# Mutations in a minibinder against a cyanobacterial putative restriction endonuclease domain

A binder at this site must fit a surface that mixes acidic and basic side chains with prolines, leucines and exposed loop backbone, while compensating for the water it strips from polar groups. The target is a putative restriction endonuclease domain-containing protein from Cyanophyceae, and the sequence may represent one domain of it.

Target sequence: MPLSTLKMPATATLTSDQFYDLCRANPQWQLERTAQGDLVVCDPTDEAIGRRKAHLLIQIGIWNERHQLGTVFDSSTSFHLPNGAARSPGLAWIHGERWNQLPLSERQNFPSLAPDFVMELISRKEDMAEVQAKMQEYADNGVQLGWLMNFCTRQVEVYRPGLHKQVLRQPNQLSGDPLLPGFVLKLSGFWY

Starting 64-residue minibinder: MTEAEERRDFRLRELRRLIEILRENRDPGSRAGLRESIARIIHYPLPPDDPEVEAAFEAELRAA

Predicted complex (target, then binder):
């Protein structure tokens, strides 16, 4: 979630390789780039978000190993989106057909494609508007399914291209069908 | 290949994918929203790289 956005004048706009190198030089920060080329500096994940993200990553990871349908990414991967942004979702998944067909030059540094699935987590009210806008940006760029785990409201917001978001109050589980066939995210005890 | 050319090739691939998603969508409400989203992406990033390519995607979008 953003700590600050640095306006980048045209003479200081980073190339994709330069942006990647900047991220590598500053591993304590999660950095993103807006569609306009501005640099977003995000807070480090706090323990409560990190623990919950790990719990979710384990579940999708186990499902993905069993089904072998794609590739799971954690928050250390930024994706170049077709609108020009570089964004780092809390976790992402890409169908194997899309990932395996991506030319190797497009995988260098950060992948140049929108993921098929993303998940984000927030726990602070001041982050809601910015992360909700990011979730809409994912959908606008072709992410087929996005889940925002909103601990401020204890709700999940579900994003799909071209649709109004759905809001689920404290669900016990979430189905990834049909995009993630047979994936059921278990959320018992997750909200507290 | 230059970074500008790589961004252009990547954008073309992703725009084609988005138009295909639109063509396969059978829900009129979701088609309208997605069409609007694709139209916005055709004009990103700024400045436009190639007006001829943008016009071609606008034509494909109208036809879809």
């Amino acid at each position: 979630m953003p700590l600050s956005t640095l306006k980048m004048p045209a003479t200081a706009t980073l190339t994709s390789d330069q942006f990647y190198d900047l991220c590598r030089a500053n591993p304590q920060w999660q950095l993103e780039r807006t569609a306009q080329g501005d640099l977003v500096v995000c807070d480090p994940t706090d323990e409560a978000i990190g623990r919950r993200k790990a719990h979710l990553l384990i579940q999708i990871g186990i499902w993905n190993e069993r089904h072998q349908l794609g590739t799971v990414f954690d928050s250390s991967t930024s994706f170049h989106l077709p609108n020009g942004a570089a964004r780092s979702p809390g976790l992402a998944w890409i169908h194997g057909e899309r990932w395996n067909q991506l030319p190797l030059s497009e995988r260098q540094n950060f992948p140049s494609l929108a993921p098929d699935f993303v998940m984000e987590l927030i726990s602070r009210k001041e982050d809601m508007a910015e992360v909700q806008a990011k979730m809409q940006e994912y959908a606008d760029n072709g992410v087929q399914l996005g889940w925002l785990m909103n601990f401020c409201t204890r709700q999940v917001e579900v994003y799909r291209p071209g649709l109004h978001k759905q809001v689920l109050r404290q669900p016990n589980q979430l189905s990834g069908d049909p995009l993630l066939p047979g994936f059921v995210l278990k959320l018992s005890g997750f909200w507290y | 290949m230059t970074e500008a050319e790589e961004r252009r090739d990547f954008r073309l691939r992703e725009l084609r994918r988005l138009i295909e998603i639109l063509r396969e969508n059978r829900d009129p409400g979701s088609r309208a929203g997605l069409r609007e989203s694709i139209a916005r992406i055709i004009h990103y990033p700024l400045p436009p790289d190639d007006p001829e390519v943008e016009a071609a995607f606008e034509a494909e979008l109208r036809a879809a």

All structures and changes in binding described here are computed, with none measured experimentally. Each mutant is made from and compared with the baseline, the best design so far. All mutations are in the binder, which meets the target through two helices and a loop.

(1) Arg11→Tyr with Leu34→Thr reduces predicted binding. In the baseline, Arg11 on helix 1 only grazes target Pro82, and Leu34 on helix 2 lies at the edge of target Pro161 and Gly162. The mutant cannot be placed reliably on the target, and such light contacts do not explain the loss.

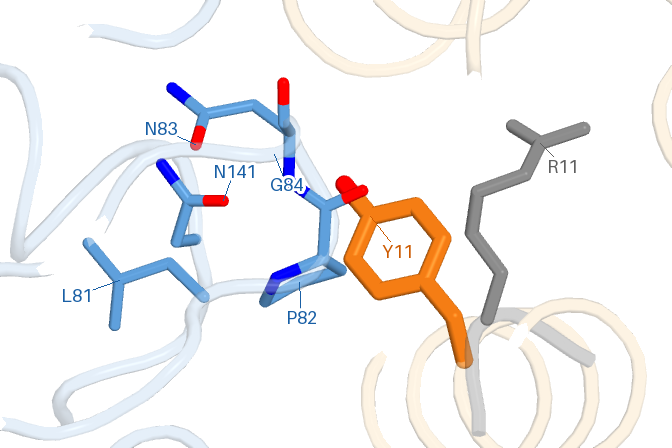
Arg11→Tyr overlaid on the baseline pose near target Pro82 and Asn83, with the old side chain gray, the new one orange and target residues blue. Dashes in these pictures mark polar contacts in a single prediction; the discussion ignores those that don't recur across predictions.

(2) The mutant carrying Phe10→Leu and Arg17→Tyr underperforms in silico. On helix 1, Phe10 rests against target His80, Leu81, Pro82 and Ser112. Arg17 forms a salt bridge with target Asp116 and a hydrogen bond to the Gly142 backbone, although it also lies against the like-charged Arg98. Leucine offers less packing surface and tyrosine has no charge, but the mutant's placement is uncertain and neither change is isolated.

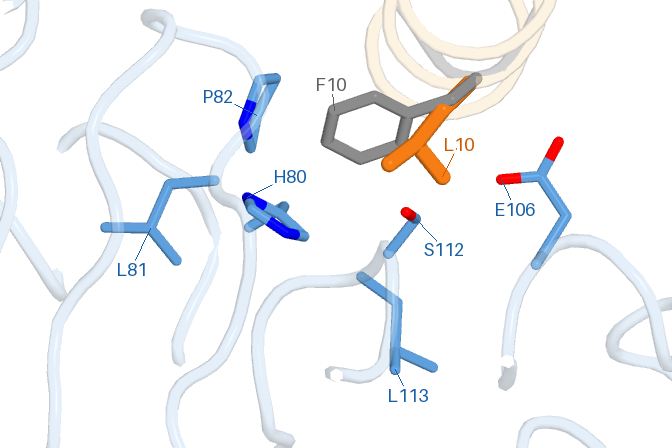
Phe10→Leu overlaid on the baseline pose beside target His80, Leu81, Pro82 and Ser112.

(3) With Glu3→Tyr and Phe10→Leu, the design is predicted to bind worse. Glu3, early in helix 1, contacts target Thr15 and hydrogen-bonds to the side chain and backbone of Ser16, an arrangement that a bulky ring may not reproduce. No dependable complex emerges. Leu10 is shared with the previous mutant, which suggests that the patch around target Pro82 prefers phenylalanine.

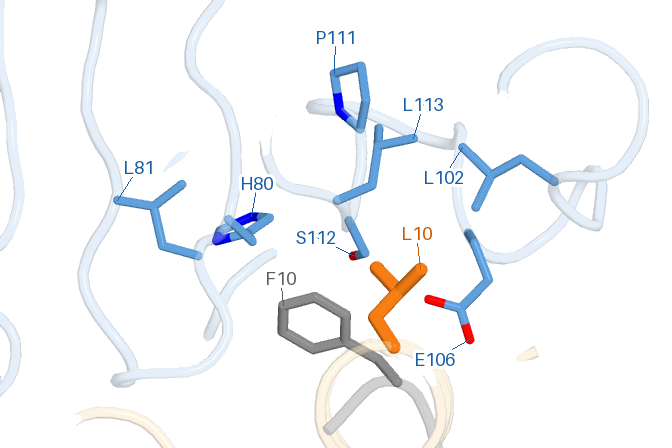
Phe10→Leu overlaid on the baseline pose among target His80, Leu81, Ser112 and Leu113.

(4) Combining Glu3→Trp, Phe10→Asp and Ile41→Arg reduces predicted binding. In the baseline, Phe10 and helix 2 residue Ile41 both lean on target Pro82, while Glu3 bonds to Ser16. Charged groups are costly to bury against a proline ring, which may contribute, although the mutant's own contacts are unresolved. The starting design remains the baseline.

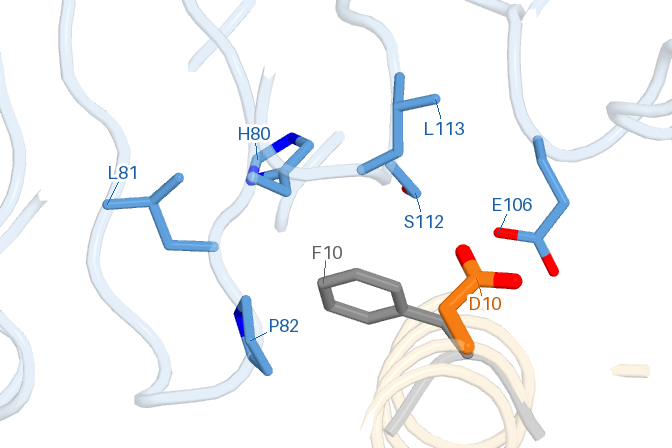
Phe10→Asp overlaid on the baseline pose next to target His80, Leu81 and Pro82.

(5) Arg11→Lys with Ser37→Val greatly improves predicted binding. On helix 2, Ser37 touches and hydrogen-bonds to target Asp140, whereas Val37 gives up that bond and sits against both Asp140 and Pro161. Lys11 makes no lasting contact, so the fit of a small nonpolar branch against proline is the likelier cause, though it is not tested alone. The binder also shifts: its Leu18, Ile21 and Tyr44 gain contact with target Gly142, Gln144 and Pro82, respectively, while its Ser30 leaves Leu163 and its Ile41 leaves Pro82. Both mutations enter the baseline.

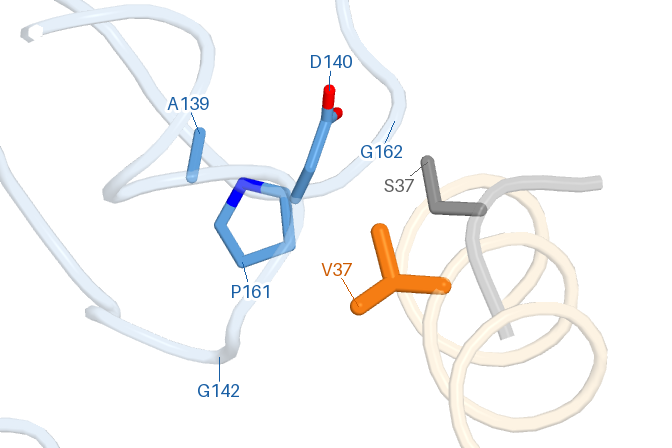
Ser37→Val beside target Asp140 and Pro161.

(6) Phe10→Ser and Gly29→Phe make the design far less likely to bind, by the model. The baseline's Phe10 now spans target His80, Leu81, Pro82, Ser112 and Leu113, a surface that serine is too small to cover. Gly29 on helix 2 just brushes target Leu163, and a ring there may be hard to accommodate. Without a reliable pose, both explanations remain inferences.

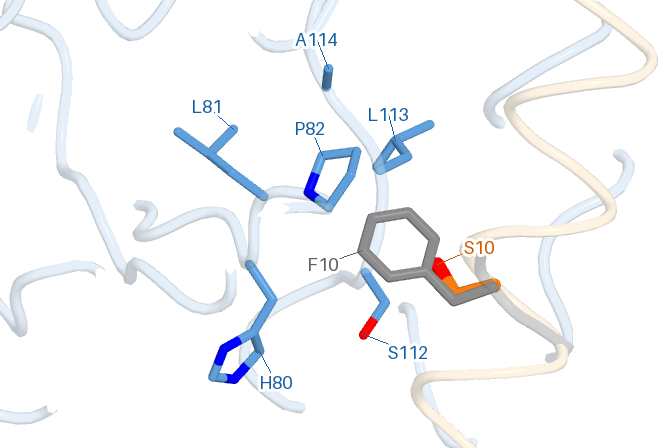
Phe10→Ser overlaid on the baseline pose near target His80, Pro82 and Leu113.

(7) Together, Glu3→Ala, Gly33→Lys and Val37→Lys sharply reduce predicted binding. Ala3 loses the bonds to target Ser16, and Lys33 finds no steady partner where glycine skims target Pro161 to Leu163. Lys37 forms a salt bridge with target Asp140 but loses the packing against Pro161. As the pose shifts, binder Phe10 parts from target His80 and Leu113, and binder Ile21 from Gln144. The new charge pair apparently cannot offset these losses.

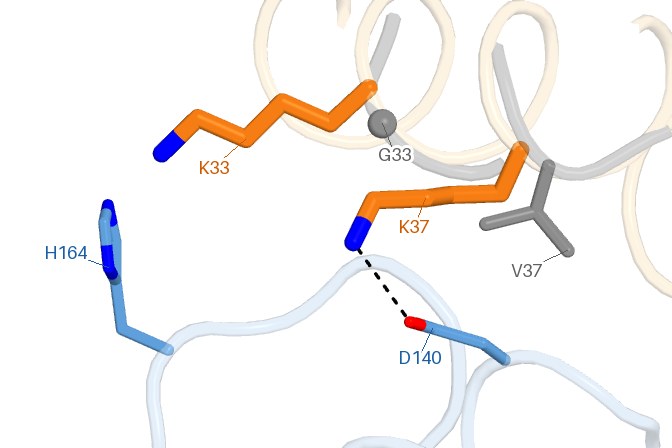
Val37→Lys and Gly33→Lys with target Asp140 and His164, the baseline binder overlaid on the new pose.

(8) The pair Glu3→Ser and Val37→Asp underperforms in silico. The shorter Ser3 no longer holds target Thr15 or Ser16. The binder adopts a different pose, in which Asp37 contacts target Leu163 and hydrogen-bonds to the backbone and side chain of His164. Repulsion from target Asp140 may drive aspartate away from the spot that valine occupies.

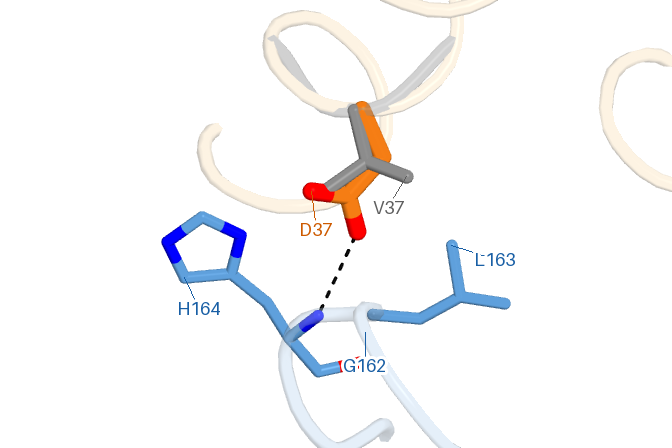
Val37→Asp with target Gly162, Leu163 and His164, the baseline binder overlaid on the new pose.

(9) Arg17→Tyr with Tyr44→Gln is predicted to bind far worse. In the binder's loop, Tyr44 lies against target Pro82 and Asn83 and hydrogen-bonds to the Asp140 backbone. Glutamine lacks the ring for this packing, and Tyr17 cannot keep the salt bridge to target Asp116. The mutant has no trustworthy pose, and the two effects cannot be separated.

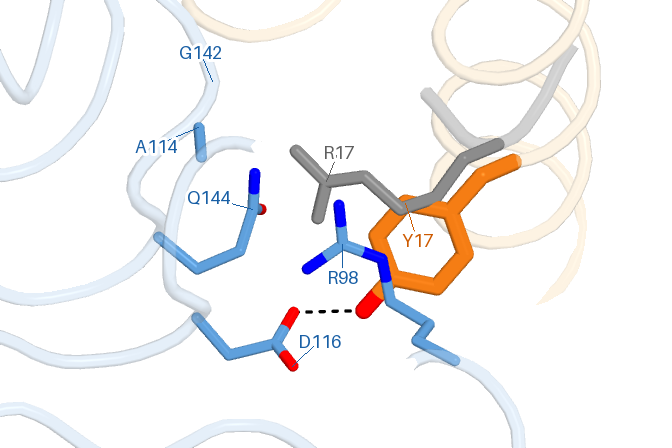
Arg17→Tyr near target Arg98, Asp116 and Gly142.

(10) After Arg17→Gln, Tyr44→His and Pro45→Ile, predicted binding is greatly reduced. Glutamine may fall short of target Asp116, and histidine may not span Pro82 and Asp140 as tyrosine does. Pro45 has no persistent target contact but could help shape the binder's loop. The new contacts cannot be assigned with confidence.

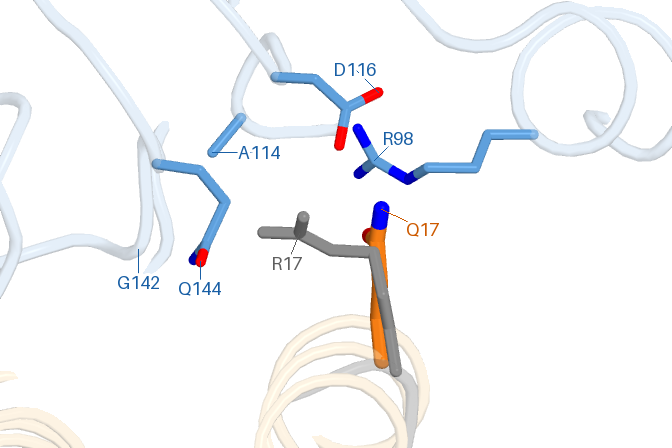
Arg17→Gln overlaid on the baseline pose near target Arg98, Asp116 and Gly142.

(11) The mutant with Glu3→Thr and Glu14→Asn underperforms by a wide margin in silico. Glu14 on helix 1 touches target Pro82 and forms a salt bridge with Arg98, which the shorter, neutral asparagine cannot make. Threonine may also lack the reach for target Ser16. Either loss could matter, and the mutant has no clear placement.

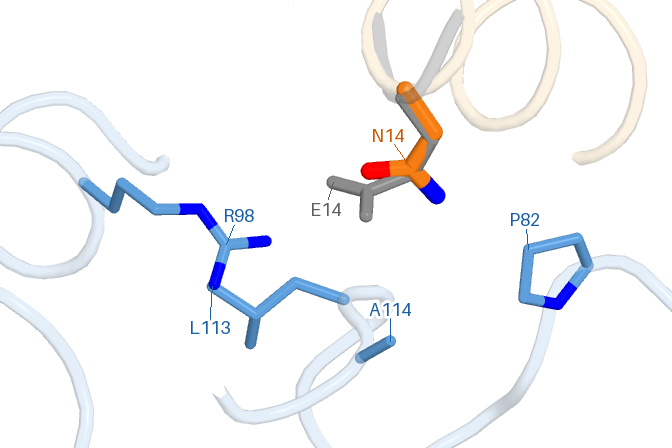
Glu14→Asn overlaid on the baseline pose beside target Pro82 and Arg98.

(12) Glu3→Ser and Arg17→Leu leave the design much less likely to bind, by the model. The leucine side chain cannot replace arginine's polar bonds to target Asp116 and Gly142, and Ser3 probably forfeits Ser16, as in mutant 8. The pose is again uncertain, and mutant 5 remains the baseline.

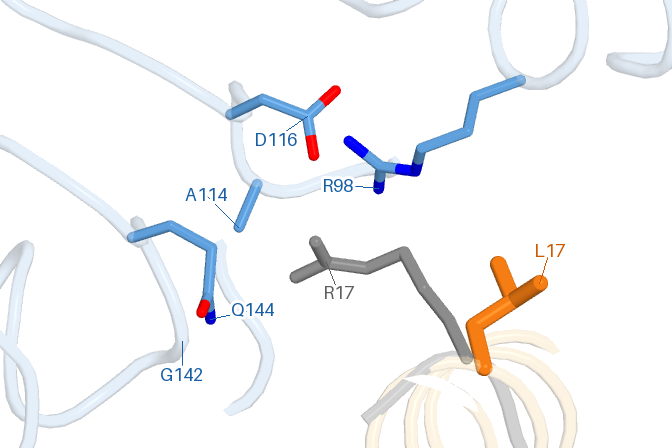
Arg17→Leu overlaid on the baseline pose near target Arg98, Asp116 and Gly142.

(13) With Ser30→Glu and Glu36→Asp, predicted binding is improved. Ser30 on helix 2 has no steady partner, whereas the longer, acidic Glu30 forms a salt bridge with target Arg160. Asp36 gives up only a marginal contact with target Gly162. The added charge pair is the plausible source of the gain, although it is not isolated, and both mutations are carried forward.

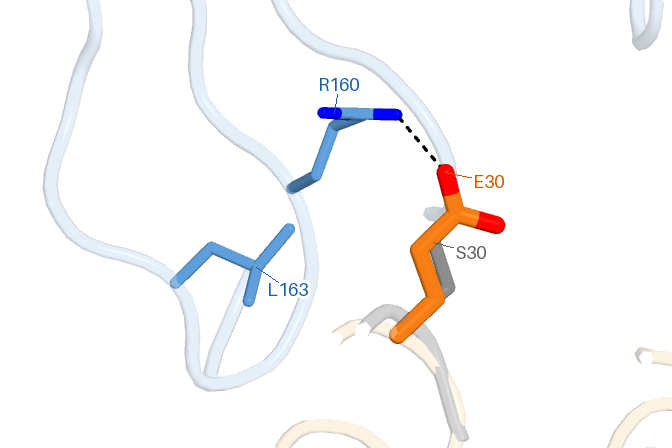
Ser30→Glu with target Arg160 and Leu163.

(14) The combination of Arg17→Tyr, Leu18→Gln and Leu46→Val outperforms the baseline in silico. Tyr17 lies against target Arg98 and Asp116, trading the Asp116 salt bridge for a hydrogen bond and removing a positive charge from beside Arg98. Where Leu18 only packs against target Gly142, Gln18 also hydrogen-bonds to its backbone and to Gln144. Binder Glu14 gains a bond to the target Ala114 backbone, while Val46, like leucine, stays peripheral near Pro82. Tyr17 also appears in the underperforming mutants 2 and 9, so context seems to matter: here Phe10 and Tyr44 are intact, and Gln18 may make up for arginine's lost bond to Gly142. All three mutations join the baseline.

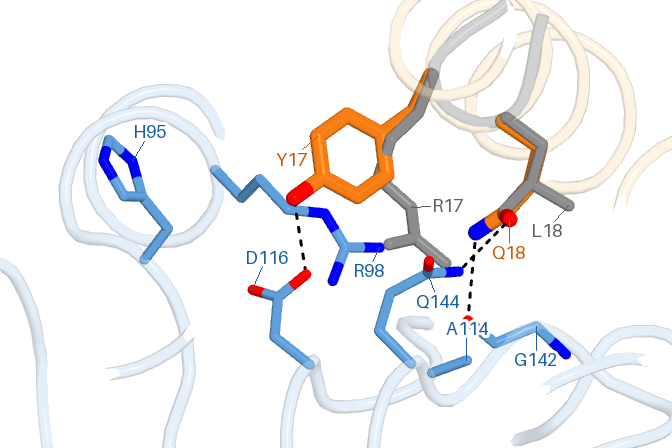
Arg17→Tyr and Leu18→Gln with target Arg98, Asp116, Gly142 and Gln144.

(15) Glu3→Ile, Glu14→Asp and Tyr44→Phe give a design that is predicted to bind worse. Ile3 still touches target Thr15 but loses Ser16. Asp14 keeps target Pro82 but loses Arg98 and Ala114, and Phe44 keeps Pro82 and Asn83 but loses the bond to the Asp140 backbone. Binder Arg40 also stops packing against Asp140. Because most packing survives, the missing polar bonds are the likely cause, and the mutations are not kept.

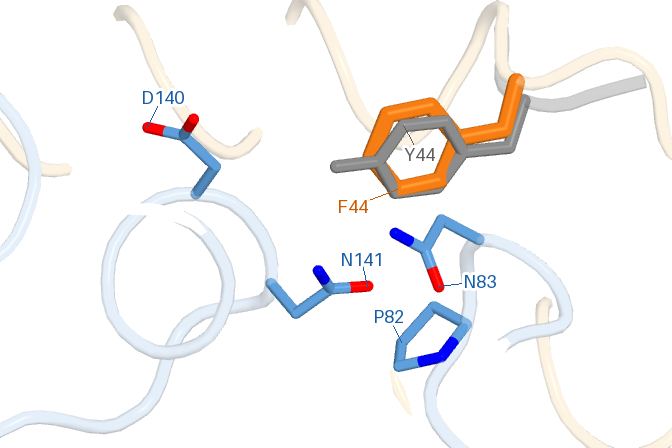
Tyr44→Phe beside target Pro82, Asn83 and Asp140.

The best design overall is mutant 14, which carries Arg11→Lys, Arg17→Tyr, Leu18→Gln, Ser30→Glu, Glu36→Asp, Ser37→Val and Leu46→Val. It is predicted to bind far better than the starting design, and its interface is modelled with confidence.

Final sequence: MTEAEERRDFKLRELRYQIEILRENRDPGERAGLRDVIARIIHYPVPPDDPEVEAAFEAELRAA

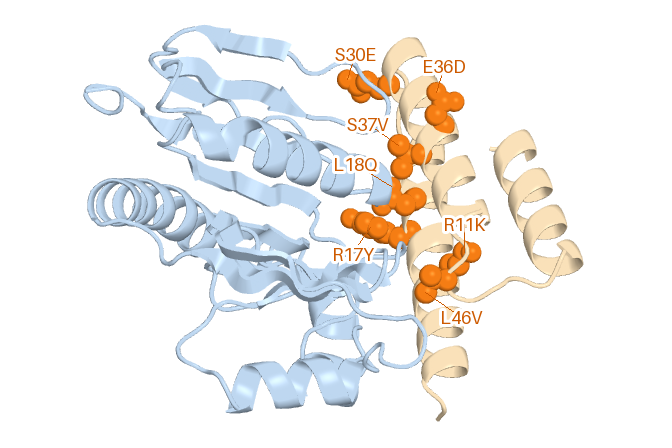
The final complex, with the target pale blue, the binder pale orange and side chains that differ from the start as orange spheres.

The predictions favor a binder that covers the target's prolines and bonds to the polar groups around them, although every preference is inferred from combined mutations. Binder position 10 suits phenylalanine, spanning target His80 to Pro82, Ser112 and Leu113. Position 44 suits tyrosine, which both packs against Pro82 and bonds to the Asp140 backbone, and position 37 suits a compact nonpolar residue against Asp140 and Pro161.

Among polar contacts, the predictions favor glutamates at binder positions 3, 14 and 30, long enough to reach target Ser16, Arg98 and Arg160. They also favor the neutral hydrogen-bonding pair Tyr17 and Gln18 facing target Asp116, Gly142 and Gln144. Binder Arg13 and Arg40 form salt bridges with target Glu106 and Asp140, but neither is varied. The changes to avoid, by the model, are smaller side chains at position 10, either charge at 37, and replacements that give up the polar bonds at 3, 14 or 44.